The surface covered by this nanobody had two adjoining parts: a patch of loops and strands rich in proline and aromatic residues, and a helical stretch where a methionine lay among charged side chains. Both belonged to a bacterial Activator of Hsp90 ATPase homologue 1/2-like C-terminal domain-containing protein.

Target sequence, possibly a single domain: MTASTQHELVLVREFDAPREKIYKAWTDPDLMKQWFVPRPWGVAEATLDVRAGGSSVIVMQDPEGNQYPNRGVYLEIVKNEKIVFTDAYTSAWEPAEKPFFTGVILLEDLGNGRTKYTAKALHWRAEDKETHEKMGFHEGWGKAADQLAELLAKM

Starting nanobody: QVQLVESGGGLVQPGGSLRLSCAASGRPDALLLDNWVRQPPGKGLEWVSGINYDGSRITYADSVEGRFTIIRDNDKKMVYLQMTSLKTEDTAVYYCARTIIGYGPLTYEGQGTQVTVSS

Backbone model:
């Protein structure tokens, strides 16, 4: 396989919060449930083994209670700086049947309690990137980022 | 698992038409996308089309745009894929799948419905 970074979708925000709070919101299951999925959907359960090779299970739930589990593994964790995860594998390094993307979260300190937040979705093919964009990446991840900003203001 | 059930596949000649159906239960939600995905012989899944709850957001893969139409009927709790001008490369098992807008892998739980386009 060739380099995957040429097929990416990117969301960039500046948050009025230090990196530590954003990292905690991404890595603490109780906090993640408060912002990760655009309302009125939510997260019913989150089990996050936050380490390289650790599993991630996030169960999204619609307003009628139907559940949609998302499983993956963390590829790289740098405390307060970087989180990389993929749905290409389950735990124990078994290839997933239906991989979709690899996510990269970058947190850059801007000083004065502010952070540059970069969220990327990396895809193996141009067609997968185009599919993700047509499925509403910018709207969905943007709404989640708005909810994250609201949560950060209360922390 | 019976909340997403595909039907309507079959054998057609190139240039023919078929209409696929998906029983799509659940209350309408602006963030819900119902999708058609397909798996051609020996290949991975390909996304085909998606529609939100009120039909205000409809999208198609470039390979099917102009030939396929996705339709939602909330009163009957159905999502359809009207396929016309079928080509041999449209041969696949077709599945319906639900996602939140911009989220999650494309997943399916039904058996799918086989579409075979052959002279």
């Amino acid at each position: 396989m060739t380099a995957s970074t040429q097929h990416e979708l990117v969301l960039v925000r500046e948050f009025d919060a230090p990196r530590e709070k954003i990292y905690k919101a991404w890595t603490d299951p109780d906090l993640m449930k408060q912002w990760f999925v655009p309302r009125p959907w939510g997260v019913a359960e989150a089990t996050l083994d936050v380490r390289a090779g650790g599993s991630s299970v996030i169960v999204m739930q619609d307003p009628e209670g139907n559940q949609y589990p998302n499983r993956g593994v963390y590829l790289e964790i740098v405390k307060n700086e970087k989180i990389v995860f993929t749905d290409a594998y389950t735990s124990a390094w078994e290839p997933a049947e239906k991989p979709f993307f690899t996510g990269v979260i970058l947190l850059e300190d801007l000083g004065n309690g502010r952070t540059k937040y970069t969220a990327k979705a990396l895809h193996w093919r141009a067609e997968d990137k185009e599919t993700h964009e047509k499925m509403g990446f910018h709207e969905g991840w943007g709404k989640a980022a708005d909810q994250l900003a609201e949560l950060l203001a209360k922390m | 698992q019976v909340q997403l059930v595909e039907s309507g596949g079959g054998l057609v000649q190139p240039g023919g038409s078929l209409r696929l159906s998906c029983a799509a239960s659940g209350r309408p939600d602006a963030l819900l996308l119902d999708n058609w995905v397909r798996q051609p012989p020996g290949k991975g899944l390909e996304w085909v089309s998606g529609i939100n709850y009120d039909g205000s957001r409809i999208t198609y893969a470039d390979s099917v745009e102009g030939r396929f139409t996705i339709i939602r009927d909330n009163d009957k709790k159905m999502v359809y894929l009207q396929m016309t001008s079928l080509k041999t490369e449209d041969t696949a098992v077709y599945y319906c799948a639900r996602t939140i807008i911009g989220y999650g892998p494309l997943t399916y739980e039904g058996q799918g419905t086989q579409v075979t386009v052959s002279s």

Every structure and binding outcome described here was computed, not measured. Residues are numbered sequentially along each chain, without an antibody numbering scheme.

In the starting model, the binder's third hypervariable loop spanned both parts, with Ile100 against target Pro38 and Trp41, Gly102 hydrogen-bonded to the helical stretch, and Tyr103 bonded to the backbone of target Phe36. A script made each variant from the best design so far, called the incumbent.

I100T was predicted to be detrimental to binding relative to the starting design. Binder Ile100 had touched target Pro38 and Trp41, whereas threonine reached only Trp41, and binder Trp47 also lost contact with target Met135. A smaller, more polar side chain probably covered this hydrophobic patch less well.

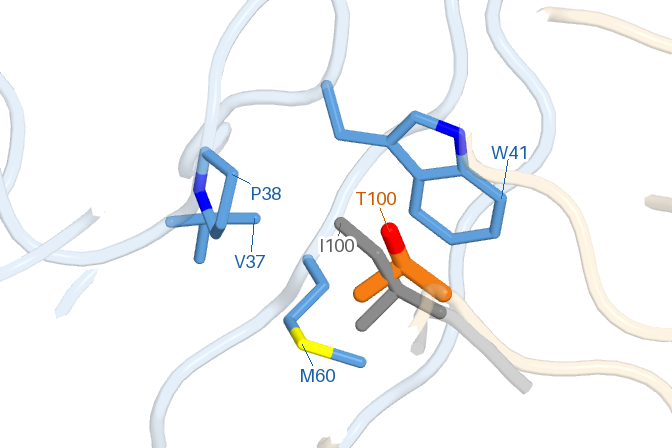
I100T beside target Val37, Pro38, Trp41 and Met60, with the old side chain gray, the new one orange and target residues blue. In every panel, a dashed line is a polar contact in that particular model; only those that persist from model to model count as bonds in the text.

The R27I, T99R, I100R variant was expected to bind far less tightly than the incumbent. Binder Arg27 had contacted target Glu64, Thr99 had grazed target Trp41 and Met135, and Ile100 had rested on the hydrophobic patch. The variant could not be placed reliably, so its contacts were unknown. Two new charges near nonpolar surface may have been costly.

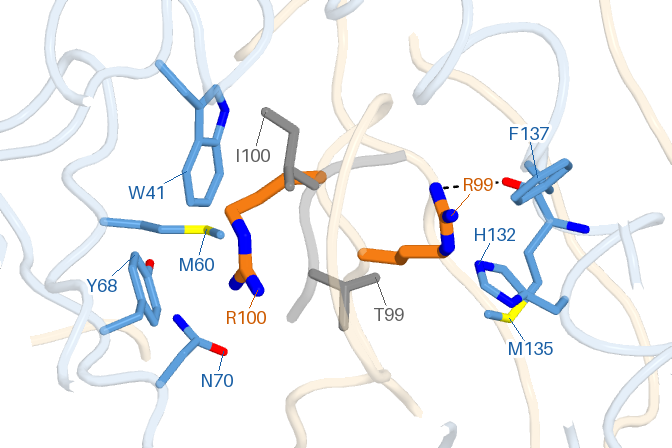
I100R and T99R, with target Trp41, Met60, Tyr68 and Met135.

With R57K, L106D and T107L, the binder was modelled to associate less readily than the incumbent. Its Lys57 lacked arginine's salt bridge to target Glu139, and Asp106 gave up leucine's contact with target Met135. Binder Leu107 gained target Tyr68, but Leu32 left target Trp41. The losses apparently outweighed the gains, though no single edit could be blamed.

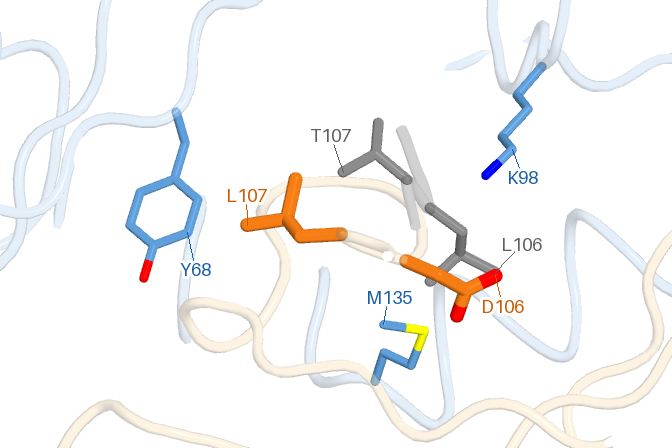
L106D and T107L, with target Tyr68, Lys98 and Met135.

The combination of G26R, I100F and P105K was classed by prediction as affinity-enhancing and became the incumbent. Binder Arg26 formed salt bridges with target Asp62 and Glu64, where glycine had offered almost nothing. Binder Phe100 kept isoleucine's contacts and added target Val37 and Met60, while Lys105, like the proline, only skimmed the surface. Charge pairing and wider hydrophobic coverage were both plausible causes.

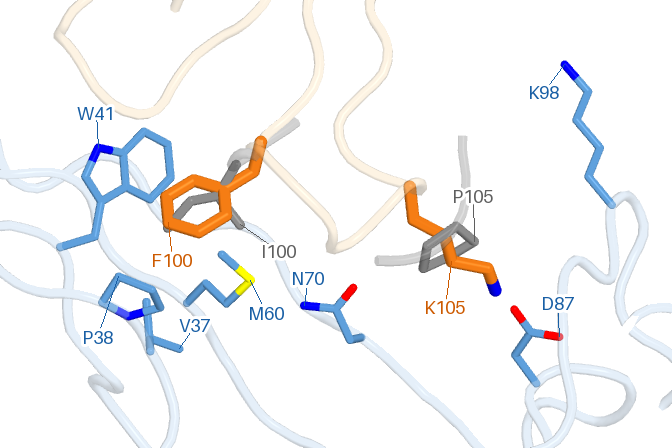
I100F and P105K, with target Val37, Pro38, Trp41, Met60, Asn70 and Lys98.

Together, L32F, L33Q and I101L were predicted to be strongly detrimental to binding. Binder Phe32 still met target Trp41, and Gln33 kept target Met135 while adding a hydrogen bond to the Lys134 backbone. Binder residue 101 moved off target Gly136 toward Gly140 and Lys143, and neighboring Gly102 lost its hydrogen bond to target Trp141. A disturbed loop may have contributed, but the contacts hardly explained so large a drop.

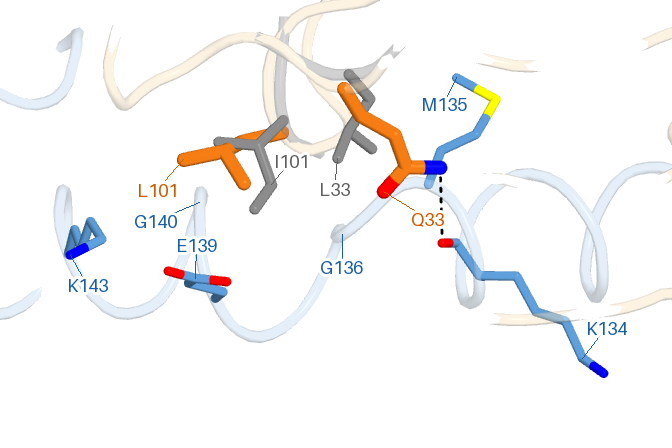
I101L and L33Q, with target Lys134, Met135, Glu139 and Lys143.

The L31F, R57K, Y103V variant was computed to bind much less tightly than the incumbent. Binder Tyr103 had bonded to the backbone of target Phe36 and nestled against Pro38, Met60 and Gly140. Valine, short and without a hydroxyl, did neither, which was a likely source of the damage. Binder Phe31 also lost leucine's contacts with target Pro38 and Trp41, while Lys57 traded a bond to target Lys134 for a salt bridge with Glu139.

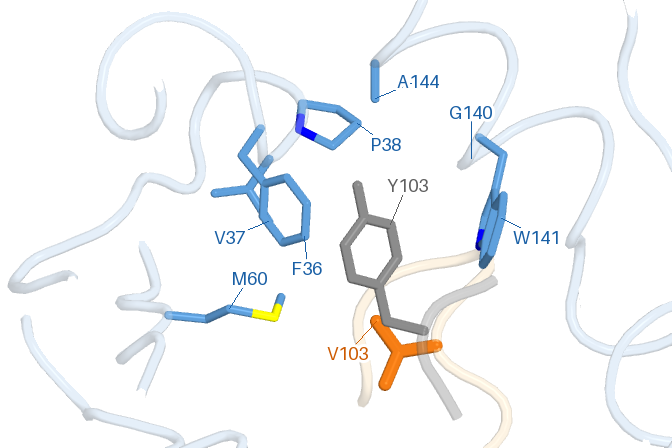
Y103V, with target Phe36, Pro38, Met60 and Gly140.

Carrying D29M, L31V and G102Q, the binder was expected to associate far less readily than the incumbent. Its Met29 lacked aspartate's hydrogen bond to target Trp41, and Val31 no longer reached target Lys143. Binder Gln102 found the backbone of target Phe36 but lost glycine's bonds to His132 and Met135. A side chain at this position may have pushed the loop away from the helix.

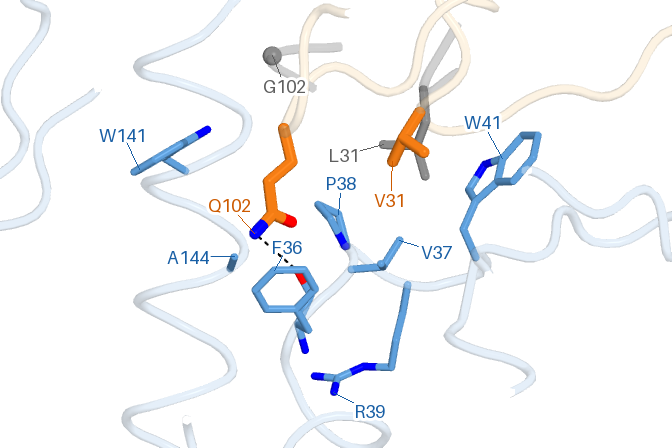
G102Q and L31V, with target Phe36, Pro38, Trp41 and Trp141.

The set L31M, L33R and I101T was predicted to be strongly affinity-reducing. Binder residue 31 lost target Trp41, and Tyr103 stopped resting against target Phe36, but Arg33 and Thr101 kept their predecessors' partners. Similar contacts can hide poorer chemistry: a charged residue now lay against target Met135, and a polar one against Gly136, possibly at a cost in desolvation.

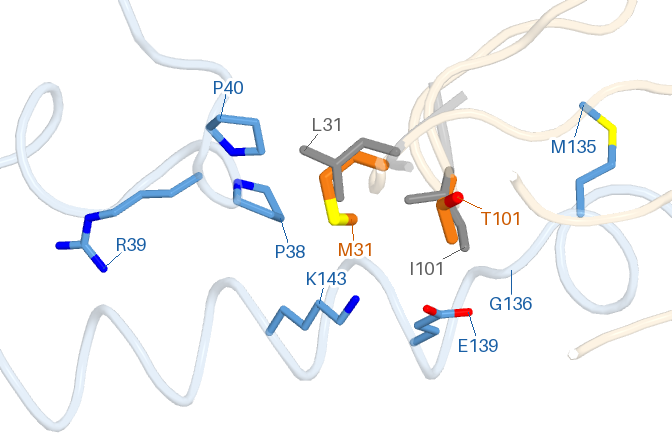
L31M and I101T, with target Pro38, Gly136, Glu139 and Lys143.

L31I, I101V and Y108D were modelled as jointly detrimental to binding. Binder Ile31 held target Pro38 and Trp41 but lost Lys143, while Val101 met target Gly136 and Glu139 with one carbon fewer. Binder Asp108 brushed target Tyr68, where tyrosine had had no consistent partner. Thinner hydrophobic packing was one possible explanation.

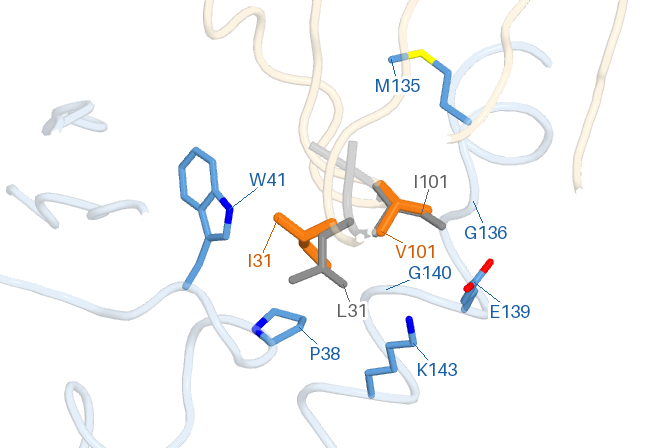
L31I and I101V, with target Pro38, Trp41, Gly136, Glu139 and Lys143.

The G55S variant was predicted to bind about as tightly as the incumbent and was not kept. Neither glycine nor serine at this binder position made lasting contact with the target, so the added hydroxyl presumably had little to act on.

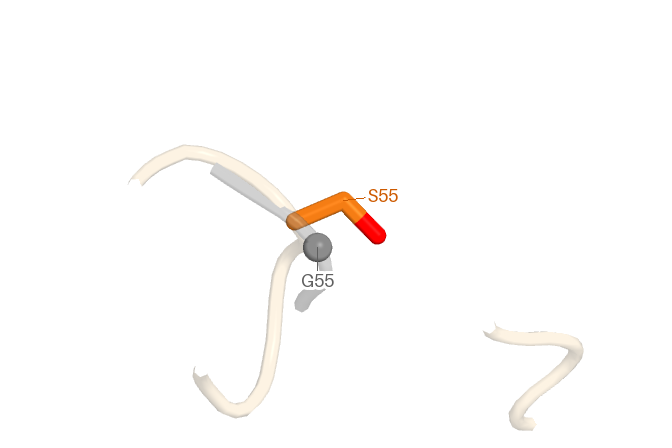
G55S, with no target residue near enough to be drawn.

With T59W, G102H and L106K, the binder was computed to associate less readily than the incumbent. Its His102 lost glycine's backbone bonds and instead bonded to target Phe36 and Gly140, while Tyr103 lost its own bond to Phe36. Histidine seemed to compete for the tyrosine's site. Binder Lys106 also surrendered leucine's packing against target Trp41 and Tyr68, whereas residue 59 stayed on target Lys134.

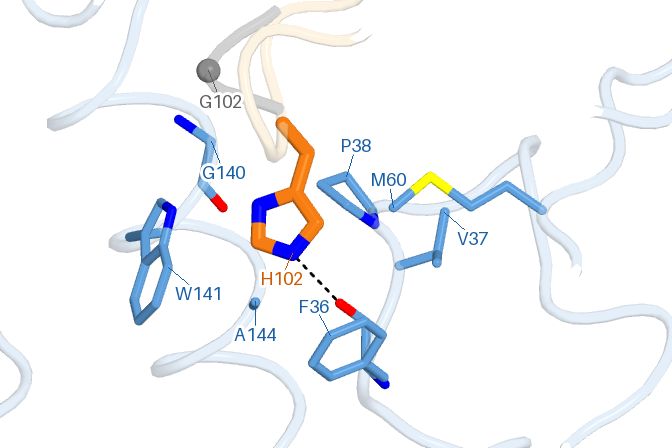
G102H, with target Phe36, Pro38, Gly140 and Trp141.

The prediction for L32I, L33Y and K105N placed them together as affinity-reducing. Binder Ile32 retained little of leucine's contact with target Trp41, Tyr33 stayed on target Met135, and residue 105 remained peripheral. Binder Ile101 slid from target Gly136 to Lys143. The original leucines may simply have fitted better than these differently shaped replacements.

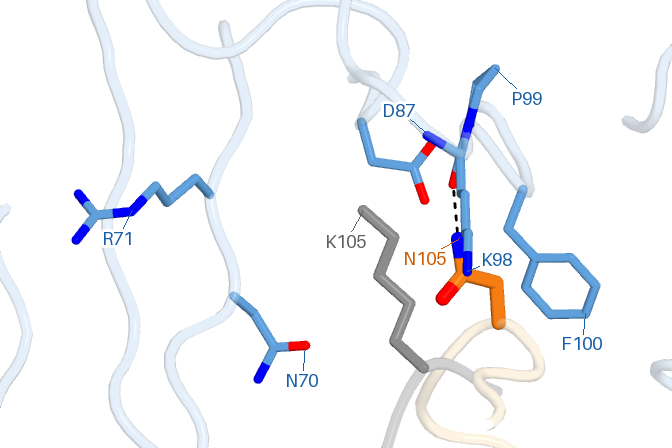
K105N, with target Asn70, Asp87, Lys98 and Phe100.

D29W was predicted to be beneficial for binding and gave a new incumbent. Binder Asp29 had hydrogen-bonded to target Trp41, whereas tryptophan lay against target Pro40 and Pro63. The pose shifted: binder Leu31 and Leu32 left Trp41, while Thr59 and Lys105 gained hydrogen bonds to target Lys134 and Asn70, respectively. Aromatic rings stack well on proline, although the benefit could also have come from the repositioning.

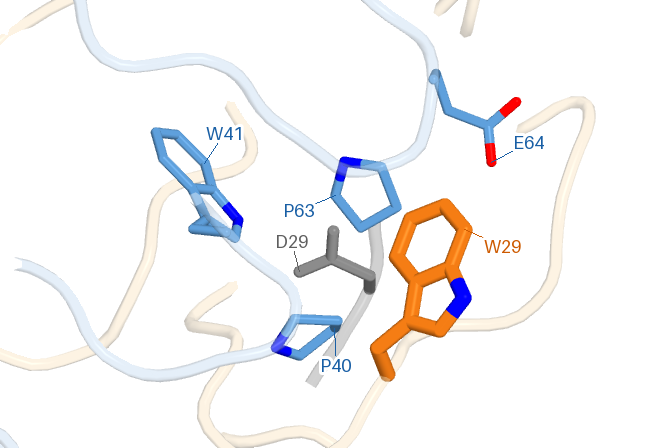
D29W, with target Pro40, Trp41, Pro63 and Glu64.

The W29D, L106I, T107L variant was expected to bind more tightly than that incumbent and replaced it. Binder Asp29 gave up the proline contacts and recovered its bond to target Trp41, and binder Leu31 and Leu32 returned to that ring. Binder Ile106 lost leucine's contact with target Met135, but Leu107 settled against target Trp41 and Tyr68, where threonine had made no regular contact. Since the reversion undid a favorable edit, the gain probably depended on the pair at 106 and 107.

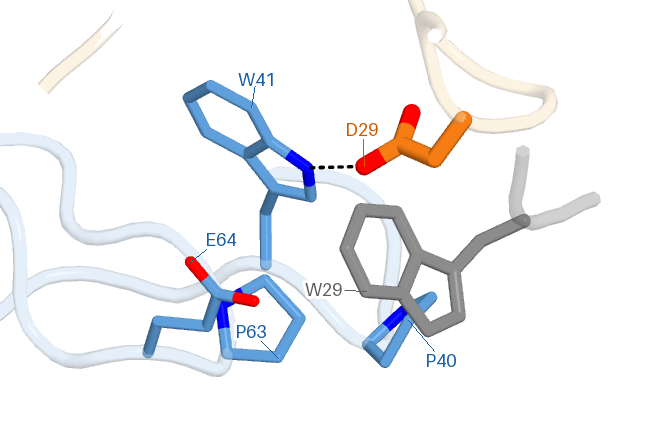
W29D, with target Pro40, Trp41, Pro63 and Glu64.

With R57K alone, the binder was modelled to associate about as readily as the incumbent, which stayed in place. Lysine kept the salt bridge to target Glu139, although binder residues 57 and 59 both lost hydrogen bonds to the backbone of target Lys134. Those bonds apparently mattered little in this setting.

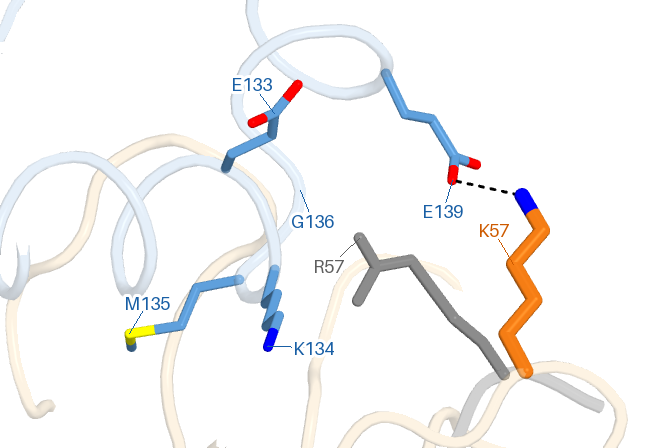
R57K, with target Lys134 and Glu139.

R57L, F100I and Y103R were together predicted to be affinity-reducing. Binder Leu57 touched target Glu139 but could not pair with its charge, and Ile100 lost phenylalanine's contacts with target Val37 and Pro38. Binder Arg103 preserved the bond to target Phe36 but not tyrosine's packing against Pro38 and Gly140. Removing both rings probably left the hydrophobic patch poorly covered.

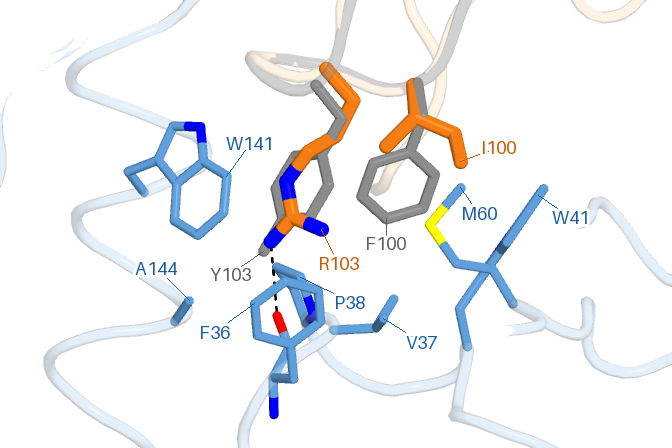
Y103R and F100I, with target Phe36, Val37, Pro38, Trp41 and Trp141.

The best design overall carried G26R, I100F, P105K, L106I and T107L. It was predicted to bind far better than the starting nanobody, and its interface was modelled with confidence.

Final nanobody: QVQLVESGGGLVQPGGSLRLSCAASRRPDALLLDNWVRQPPGKGLEWVSGINYDGSRITYADSVEGRFTIIRDNDKKMVYLQMTSLKTEDTAVYYCARTFIGYGKILYEGQGTQVTVSS

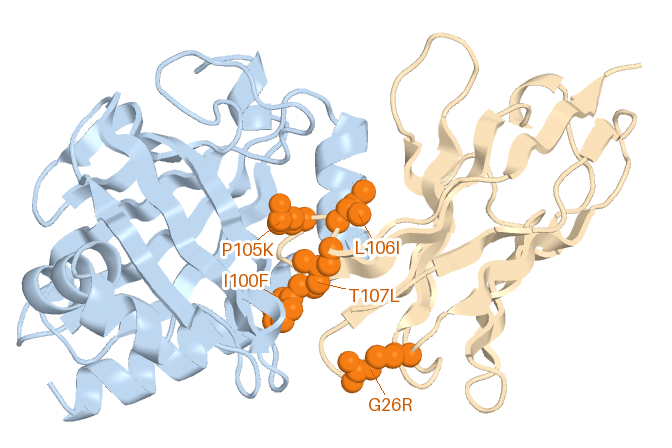
The whole final complex, with the target pale blue, the binder pale orange and side chains that differ from the start as orange spheres.

The predictions favored a binder that covered the target's Pro38, Trp41, Met60 and Tyr68 with nonpolar side chains: aromatic rings at binder positions 100 and 103, and leucines at 31, 32 and 107. Against the helical stretch, they favored binder Leu33 on target Met135, Ile101 beside target Gly136, and a glycine at 102 bonding through its backbone. At the rim, positive charges at binder 26 and 57 met target Glu64 and Glu139, with lysine serving about as well as arginine at 57. Binder position 29 could use either aspartate on target Trp41 or tryptophan on the nearby prolines.

The predictions argued against a small polar residue at binder 100, a bulky one at 102, loss of the ring at 103, charge at 33 or 106, and even modest reshaping at 31, 32 and 101. Apart from the first, these cautions came from edits made in groups, as did most of the preferences, so they were stronger evidence about the overall pattern than about any one residue.